How can a small helical protein cover a surface where exposed leucines lie among charged side chains and open loop backbone? Nonpolar groups favor burial, while polar groups need partners to replace the water they lose. That was the problem posed by the photosynthesis system II assembly factor Ycf48/Hcf136-like domain-containing protein from Bacteroidales.

The target sequence was: MPKLITCGNELIRINPAGNKIEYSVTAGRSWSTRYVGSSCGTFIDLLEYGRELIALTSKGVYYSVTQGRTWSSRYISTSFGEFQSLADGGRELLLQTSKGLYYSVTAGRSWSRRS

The starting minibinder, 75 residues long, was: DEEKEEKLNKLLFKLIAKKLKKLIKKLKDKKQKKMILNLYNYYIERFKEAKSPEQQKAIIRKMRKLYIFIKKFVQ

Computed backbone of the complex, before any changes:
């Protein structure tokens, strides 16, 4: 199931067909393309965190301060194996990888092994 | 204490889940309703899987944001 969030008056989702960030101003009745991923890798997961959107991709962690219109890298690594999911743990981000569970108290800028 | 926090969070979760379910039923467009129900069910599952009171609170916050969001589309 594609990852879906609310953001202001919009729904925002990952559409894996075409590696897109899409938005809906009709609460899911219709969708438009906001961003097509290429250099950022394949979108895996998406969440709202503070004033940002945070995306997990095949390359790492990206962020958007433009509601998904533009994306910048925050943490890029090939040492984690496969990135699997990203979760809002409250006071920390939780990152599931093939090599273990990691956490960040710096909004994804640095990561420590949990297990 | 953590046991008290988890008990409170379970009560808050039940309340917001009930409010959300009722509000979702008021959506008339089938595509809207299906999409919002998918997100609702996702949050329900995330709450069941939460490992800490902090994770539980984060899910409750997202459910409350969803409630506020839906109200804009329900007359």
């Amino acid at each position: 199931m594609p990852k879906l969030i609310t953001c202001g008056n919009e729904l925002i989702r990952i559409n894996p067909a075409g590696n897109k960030i899409e938005y809906s101003v009709t609460a899911g009745r219709s969708w438009s393309t906001r961003y097509v991923g290429s250099s950022c890798g394949t979108f895996i997961d998406l969440l709202e965190y503070g004033r940002e959107l945070i995306a997990l991709t095949s390359k790492g962690v990206y962020y958007s301060v433009t509601q998904g219109r533009t994306w910048s890298s925050r943490y890029i690594s090939t040492s984690f194996g496969e990135f699997q999911s990203l979760a809002d743990g409250g006071r920390e981000l939780l990152l599931q990888t093939s090599k273990g569970l990691y956490y960040s108290v710096t909004a994804g800028r640095s990561w420590s092994r949990r297990s | 204490d953590e046991e008290k926090e988890e008990k409170l969070n379970k009560l808050l979760f039940k309340l917001i889940a009930k409010k959300l379910k009722k509000l979702i039923k008021k959506l008339k467009d089938k595509k809207q309703k299906k999409m919002i129900l998918n997100l609702y069910n996702y949050y329900i599952e995330r709450f069941k899987e939460a490992k800490s009171p902090e994770q539980q609170k984060a899910i409750i916050r997202k459910m409350r944001k969803l409630y506020i969001f839906i109200k804009k589309f329900v007359q």

All the structures and binding outcomes here were computed by a predictive model, and none was measured.

The binder presented its second and third helices to the target. Helix 2 covered the target's Leu4, Leu11 and Trp31, while helix 3 ran from the target's Arg91, past Asp88 and Glu48, to a patch around Thr6. Each step swapped binder residues in the running best, which at first was the starting design.

Step one changed alanine 58 to phenylalanine and lysine 65 to tyrosine. The alanine had rested against the target's Asp88, and the lysine had formed a salt bridge with its Glu48. The variant came out far behind in the prediction. It had no reliable placement, so crowding and the lost charge pair were only possible explanations.

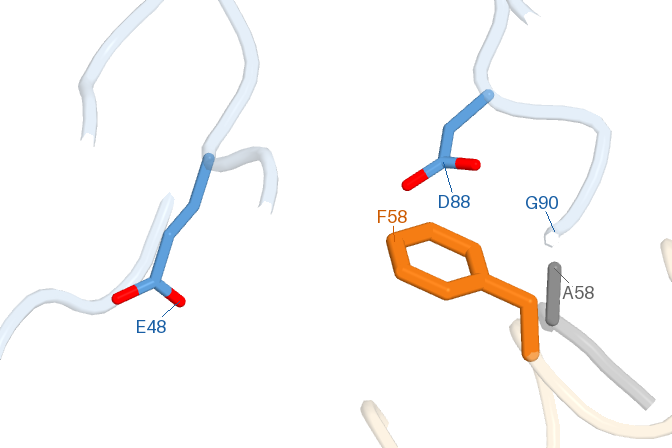
Binder alanine 58 to phenylalanine, with the old side chain gray, the new one orange, and target Glu48, Asp88 and Gly90 blue. Dashes in these pictures mark polar contacts in a single prediction; only those that persist from model to model count as bonds in the text.

Step two paired alanine 58 to methionine, beside target Asp88, with phenylalanine 73 to valine, whose original ring had covered target Thr26 and Ala27. The modelled interaction got much weaker. Methionine still met Asp88, but valine only grazed Ala27, and contacts elsewhere fell away. Either added bulk or lost coverage could have been responsible.

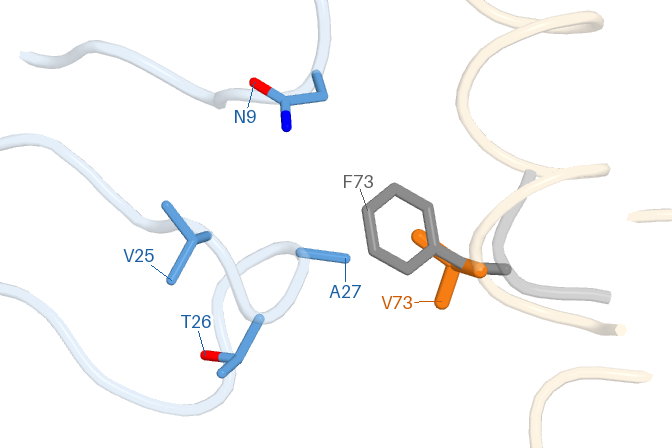
Phenylalanine 73 to valine, near target Thr26 and Ala27.

Step three combined aspartate 29 to glutamate, glutamine 32 to arginine and leucine 39 to phenylalanine. On the target, the aspartate had touched Arg29, the glutamine had hydrogen-bonded to the Thr26 backbone, and the leucine had met Leu4. The predicted effect was strongly negative. No dependable arrangement emerged, though placing an arginine near Arg29 may have introduced repulsion.

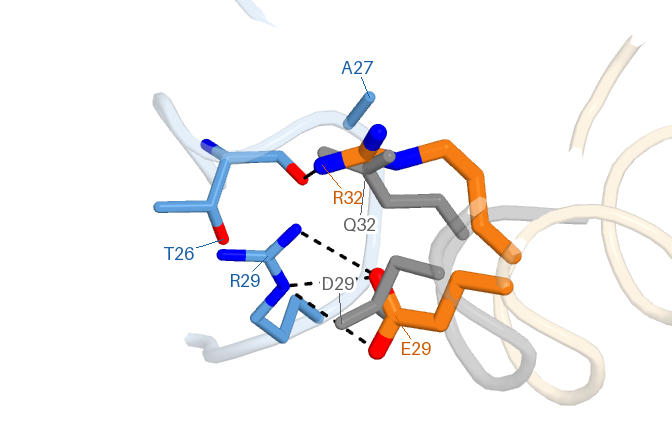
Glutamine 32 to arginine and aspartate 29 to glutamate, with target Thr26, Ala27 and Arg29.

Step four took glutamate 54 to asparagine and lysine 62 to histidine. The old residues had formed salt bridges with target Arg91 and Asp88, respectively. Together the swaps were predicted to stabilize the complex, and both entered the running best. Asparagine stayed against Arg91, histidine hydrogen-bonded to Asp88, and binder Gln55 gained a backbone-to-backbone hydrogen bond with target Gly89. Better seating of the helix may have outweighed the lost charge pairs.

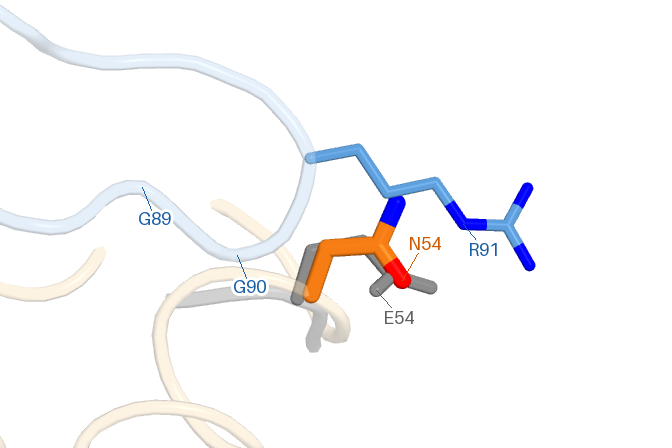
Glutamate 54 to asparagine, beside target Gly89, Gly90 and Arg91.

Step five tried glutamine 32 to methionine and glutamine 55 to phenylalanine, at the positions bonded to target Thr26 and Gly89. This was predicted to be very harmful. The binder shifted, with methionine against target Ala27 and phenylalanine against Ala87 and Leu94. Both hydrogen bonds vanished, and the new nonpolar contacts apparently could not compensate.

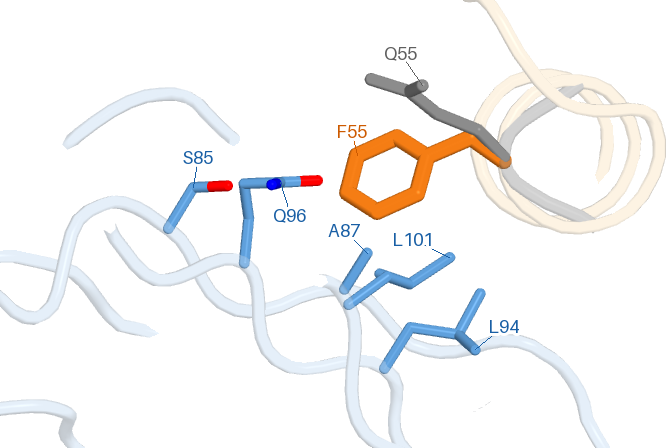
Glutamine 55 to phenylalanine near target Ala87 and Leu94, with the old binder laid onto the new pose.

Step six changed leucine 39 to lysine and asparagine 54 to leucine, which had lain against target Leu4 and Arg91. The pair fell far behind in the prediction. Both contacts survived, and lysine added a hydrogen bond to the Leu4 backbone, although binder Ile36 left target Leu11. The contacts did not explain so large a loss.

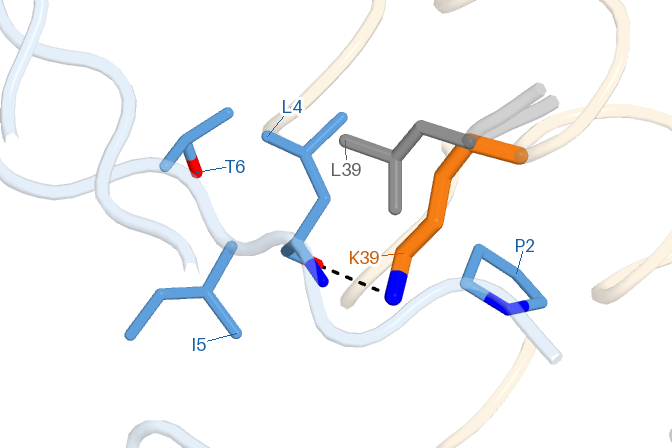
Leucine 39 to lysine, with target Pro2, Leu4, Ile5 and Thr6.

Step seven made the swaps glutamate 5 to isoleucine and proline 53 to valine, where neither residue had steadily touched the target. They were predicted to be harmless, but brought no gain and were not kept. The replacements also lacked steady contacts, which probably explained the indifference.

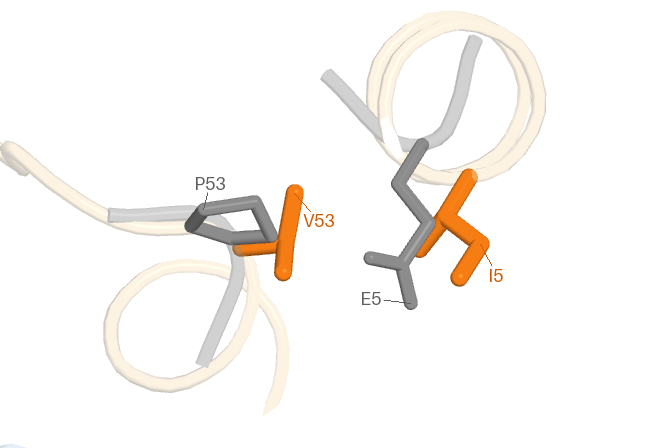
Glutamate 5 to isoleucine and proline 53 to valine, with no target residue close enough to draw.

Step eight joined glutamine 32 to asparagine with tyrosine 42 to tryptophan. The glutamine had bonded to target Thr26, while the tyrosine had no regular partner. The modelled interaction got weaker. Yet asparagine bonded to the backbones of target Thr26 and Ala27, and tryptophan reached Met1, so the contacts offered no clear reason.

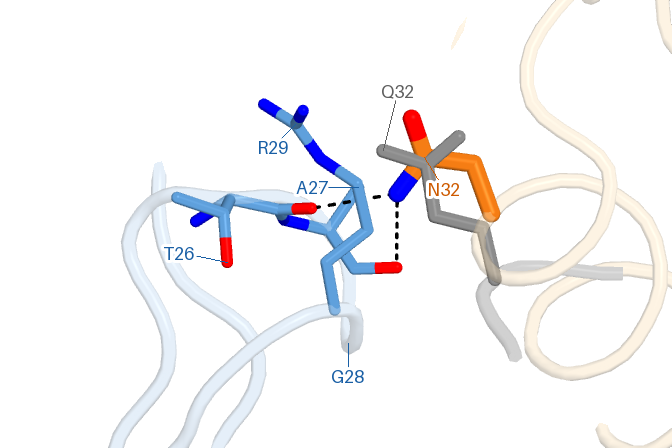
Glutamine 32 to asparagine, against the target loop from Thr26 to Arg29.

Step nine changed glutamine 32 to glycine, lysine 72 to tyrosine and phenylalanine 73 to tyrosine. The lysine had hydrogen-bonded to target Asn9, and the others had met Thr26 and Ala27. The set was predicted to destabilize the complex. Glycine scarcely reached the target, binder Tyr72 had no steady partner, and binder Tyr73 moved to target Gly8 and Asn9. Lost hydrogen bonds plausibly contributed.

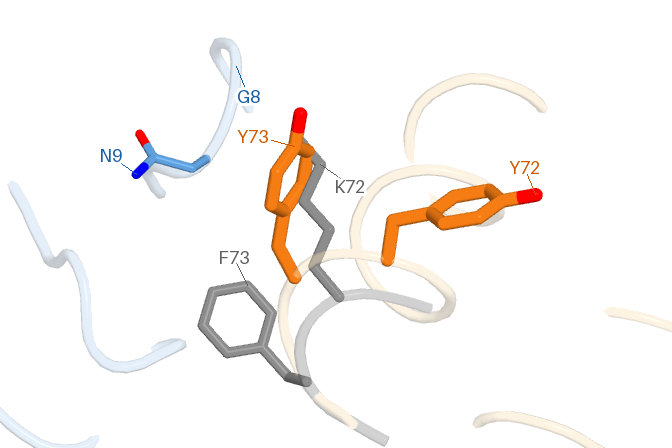
Phenylalanine 73 to tyrosine and lysine 72 to tyrosine near target Gly8 and Asn9, with the old binder laid onto the new pose.

Step ten brought glutamine 55 to tyrosine, lysine 65 to tyrosine and lysine 72 to asparagine, replacing the partners of target Gly89, Glu48 and Asn9. The predicted effect was sharply negative. The binder could not be placed with confidence, perhaps because several polar anchors had changed at once.

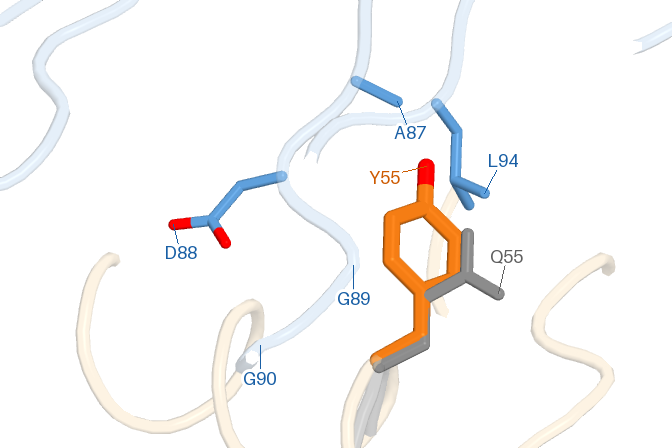
Glutamine 55 to tyrosine near target Gly89 and Leu94, with the variant laid onto the earlier pose.

Step eleven tried methionine 35 to valine and histidine 62 to glutamine. Methionine had covered target Leu4, Gly28 and Trp31, and histidine had bonded to Asp88. The prediction came out about level, and the running best stood. Valine retained only Gly28 and glutamine just brushed Asp88, suggesting that neither original side chain was indispensable.

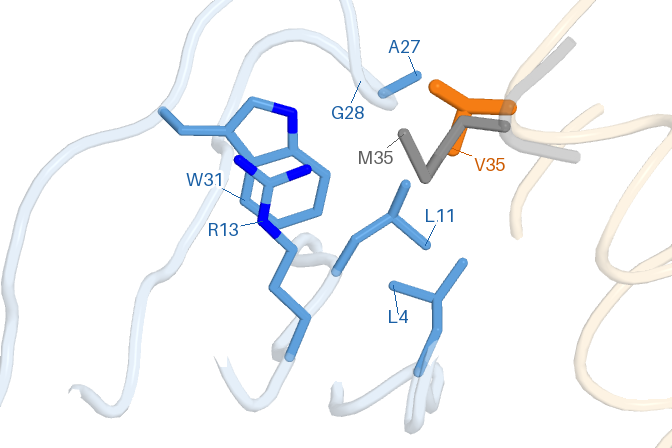
Methionine 35 to valine, with target Leu4, Gly28 and Trp31.

Step twelve combined glutamine 55 to leucine, leucine 66 to tyrosine and phenylalanine 69 to methionine. On the target, glutamine had met Gly89, leucine had grazed Thr6, and phenylalanine had spanned Thr6, Asn9, Glu10, Leu11 and Ala27. The modelled interaction became far weaker. The binder moved, bringing tyrosine and methionine onto target Leu4 and the new leucine onto Leu101. The altered shapes may have fitted the original seat poorly.

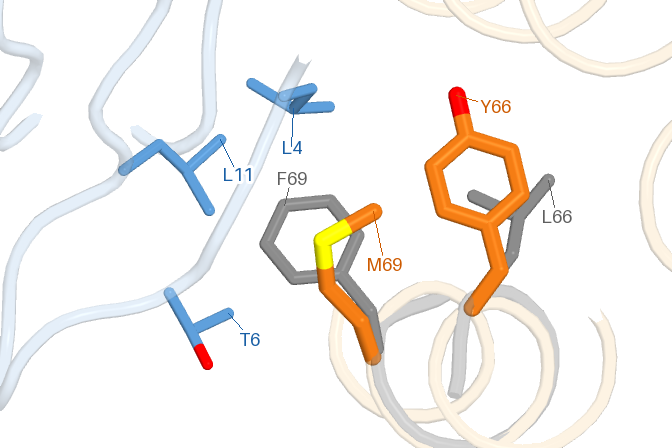
Phenylalanine 69 to methionine and leucine 66 to tyrosine near target Leu4, Thr6 and Leu11, with the old binder laid onto the new pose.

Step thirteen changed leucine 39 to methionine, alanine 58 to leucine and phenylalanine 69 to leucine, facing target Leu4, Asp88 and the Thr6 patch, respectively. These were predicted to destabilize the complex greatly. All kept their neighbors, but the hydrogen bonds to target Gly89 and Asp88 disappeared. Bulk at position 58 may have pushed that stretch of helix away.

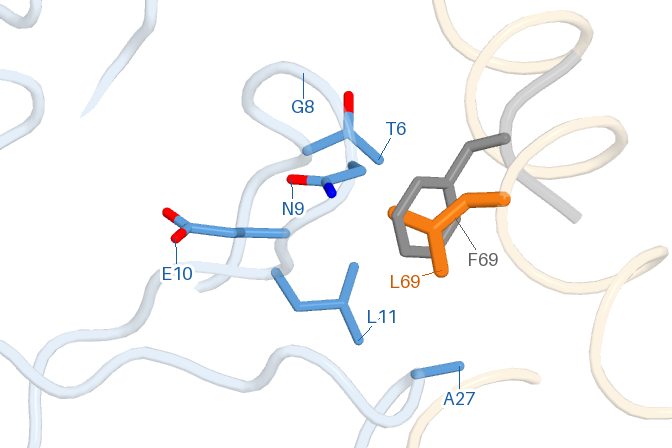
Phenylalanine 69 to leucine, among target Thr6, Asn9, Leu11 and Ala27.

Step fourteen took glutamine 55 to histidine, alanine 58 to lysine and leucine 66 to aspartate, at positions touching target Gly89, Asp88 and, faintly, Thr6. The prediction put this variant far behind. It yielded no trustworthy pose, but crowding or a partly buried carboxylate could have been costly.

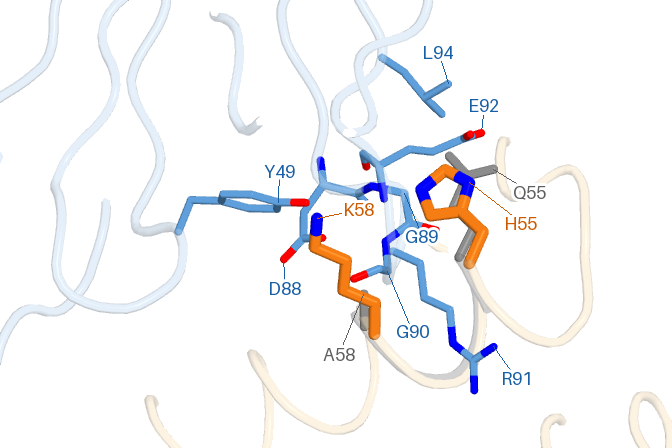
Glutamine 55 to histidine and alanine 58 to lysine near target Asp88 and Gly89, with the variant laid onto the earlier pose.

Step fifteen combined asparagine 38 to aspartate, glutamine 55 to alanine and phenylalanine 69 to isoleucine. The old residues had, in turn, brushed target Met1, bonded to Gly89 and covered the Thr6 patch. The combination was predicted to be helpful and became the running best. Aspartate had no steady contact, alanine kept the Gly89 backbone bond, and isoleucine held most of the patch. Binder His62 and Lys65 gained contacts with target Glu48 and Thr6, so smaller side chains may have let helix 3 settle, although no single swap could be credited.

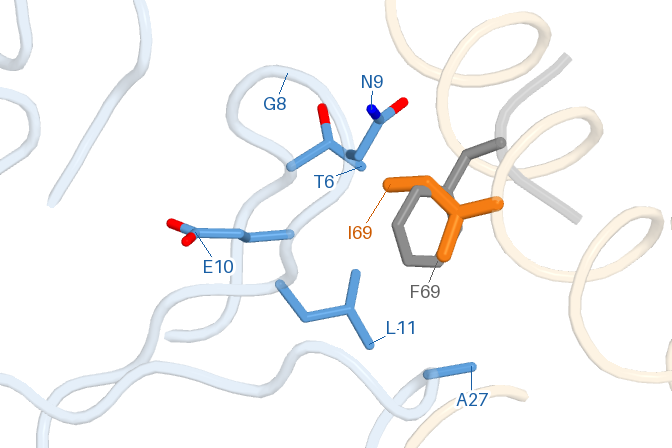
Phenylalanine 69 to isoleucine, among target Thr6, Asn9, Leu11 and Ala27.

Step sixteen paired aspartate 29 to glutamate with isoleucine 69 to tyrosine. The aspartate had by now formed a salt bridge with target Arg29, and the isoleucine sat on the Thr6 patch. The modelled interaction weakened greatly. Tyrosine added a hydrogen bond to the target's Ala27 backbone, but glutamate lost Arg29. The broken charge pair or the larger ring might have been at fault.

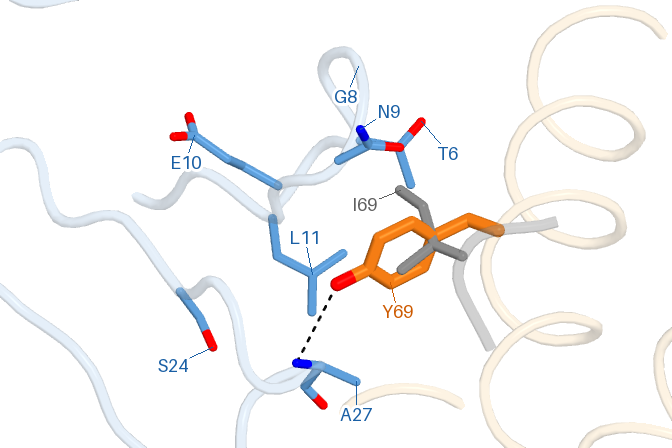
Isoleucine 69 to tyrosine, among target Thr6, Asn9, Leu11 and Ala27.

Step seventeen tried aspartate 29 to asparagine and leucine 39 to lysine, replacing partners of target Arg29 and Leu4. The predicted effect was roughly neutral, and neither swap was kept. Asparagine touched Arg29 without a salt bridge, and lysine again bonded to the Leu4 backbone. This cast suspicion on binder Leu54 in step six, though the backgrounds differed.

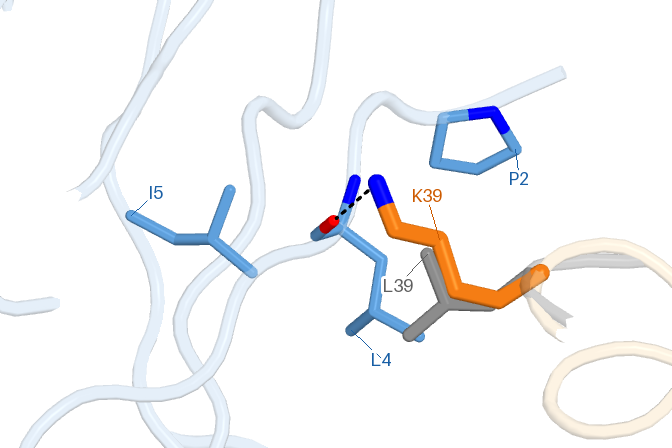
Leucine 39 to lysine, beside target Pro2, Leu4 and Ile5.

The best design overall came from step fifteen and finished ahead of the start in the prediction, with a confidently modelled interface. It carried Asp38, Asn54, Ala55, His62 and Ile69.

Its sequence was: DEEKEEKLNKLLFKLIAKKLKKLIKKLKDKKQKKMILDLYNYYIERFKEAKSPNAQKAIIRHMRKLYIIIKKFVQ

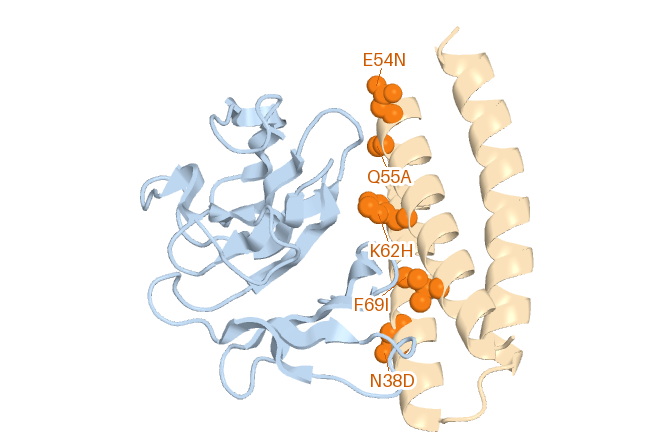
The whole final complex, with the target pale blue, the binder pale orange, and side chains that differ from the start as orange spheres.

So what did this target want? Along binder helix 3, the predictions favored a compact face toward the target's Asp88 to Arg91 segment: asparagine at 54, alanines at 55 and 58, and a polar residue at 62. Farther along, they favored isoleucine at 69 on the Thr6 patch, with binder Lys65, Lys72 and Phe73 retained against target Glu48, Asn9 and Ala27. Elsewhere on the binder, they favored glutamine at 32 to bond with loop backbone, a short polar residue at 29, and side chains offering nonpolar surface at 35 and 39, where some variation was tolerated.

The predictions argued against enlarging position 58, putting leucine or rings at 55, replacing glutamine 32, or lengthening 29 to glutamate. Variants with methionine, leucine or tyrosine at 69 also fell behind. Because every swap came with others, these preferences remained inferences, but together they favored a well-seated helix and preserved backbone hydrogen bonds over added bulk.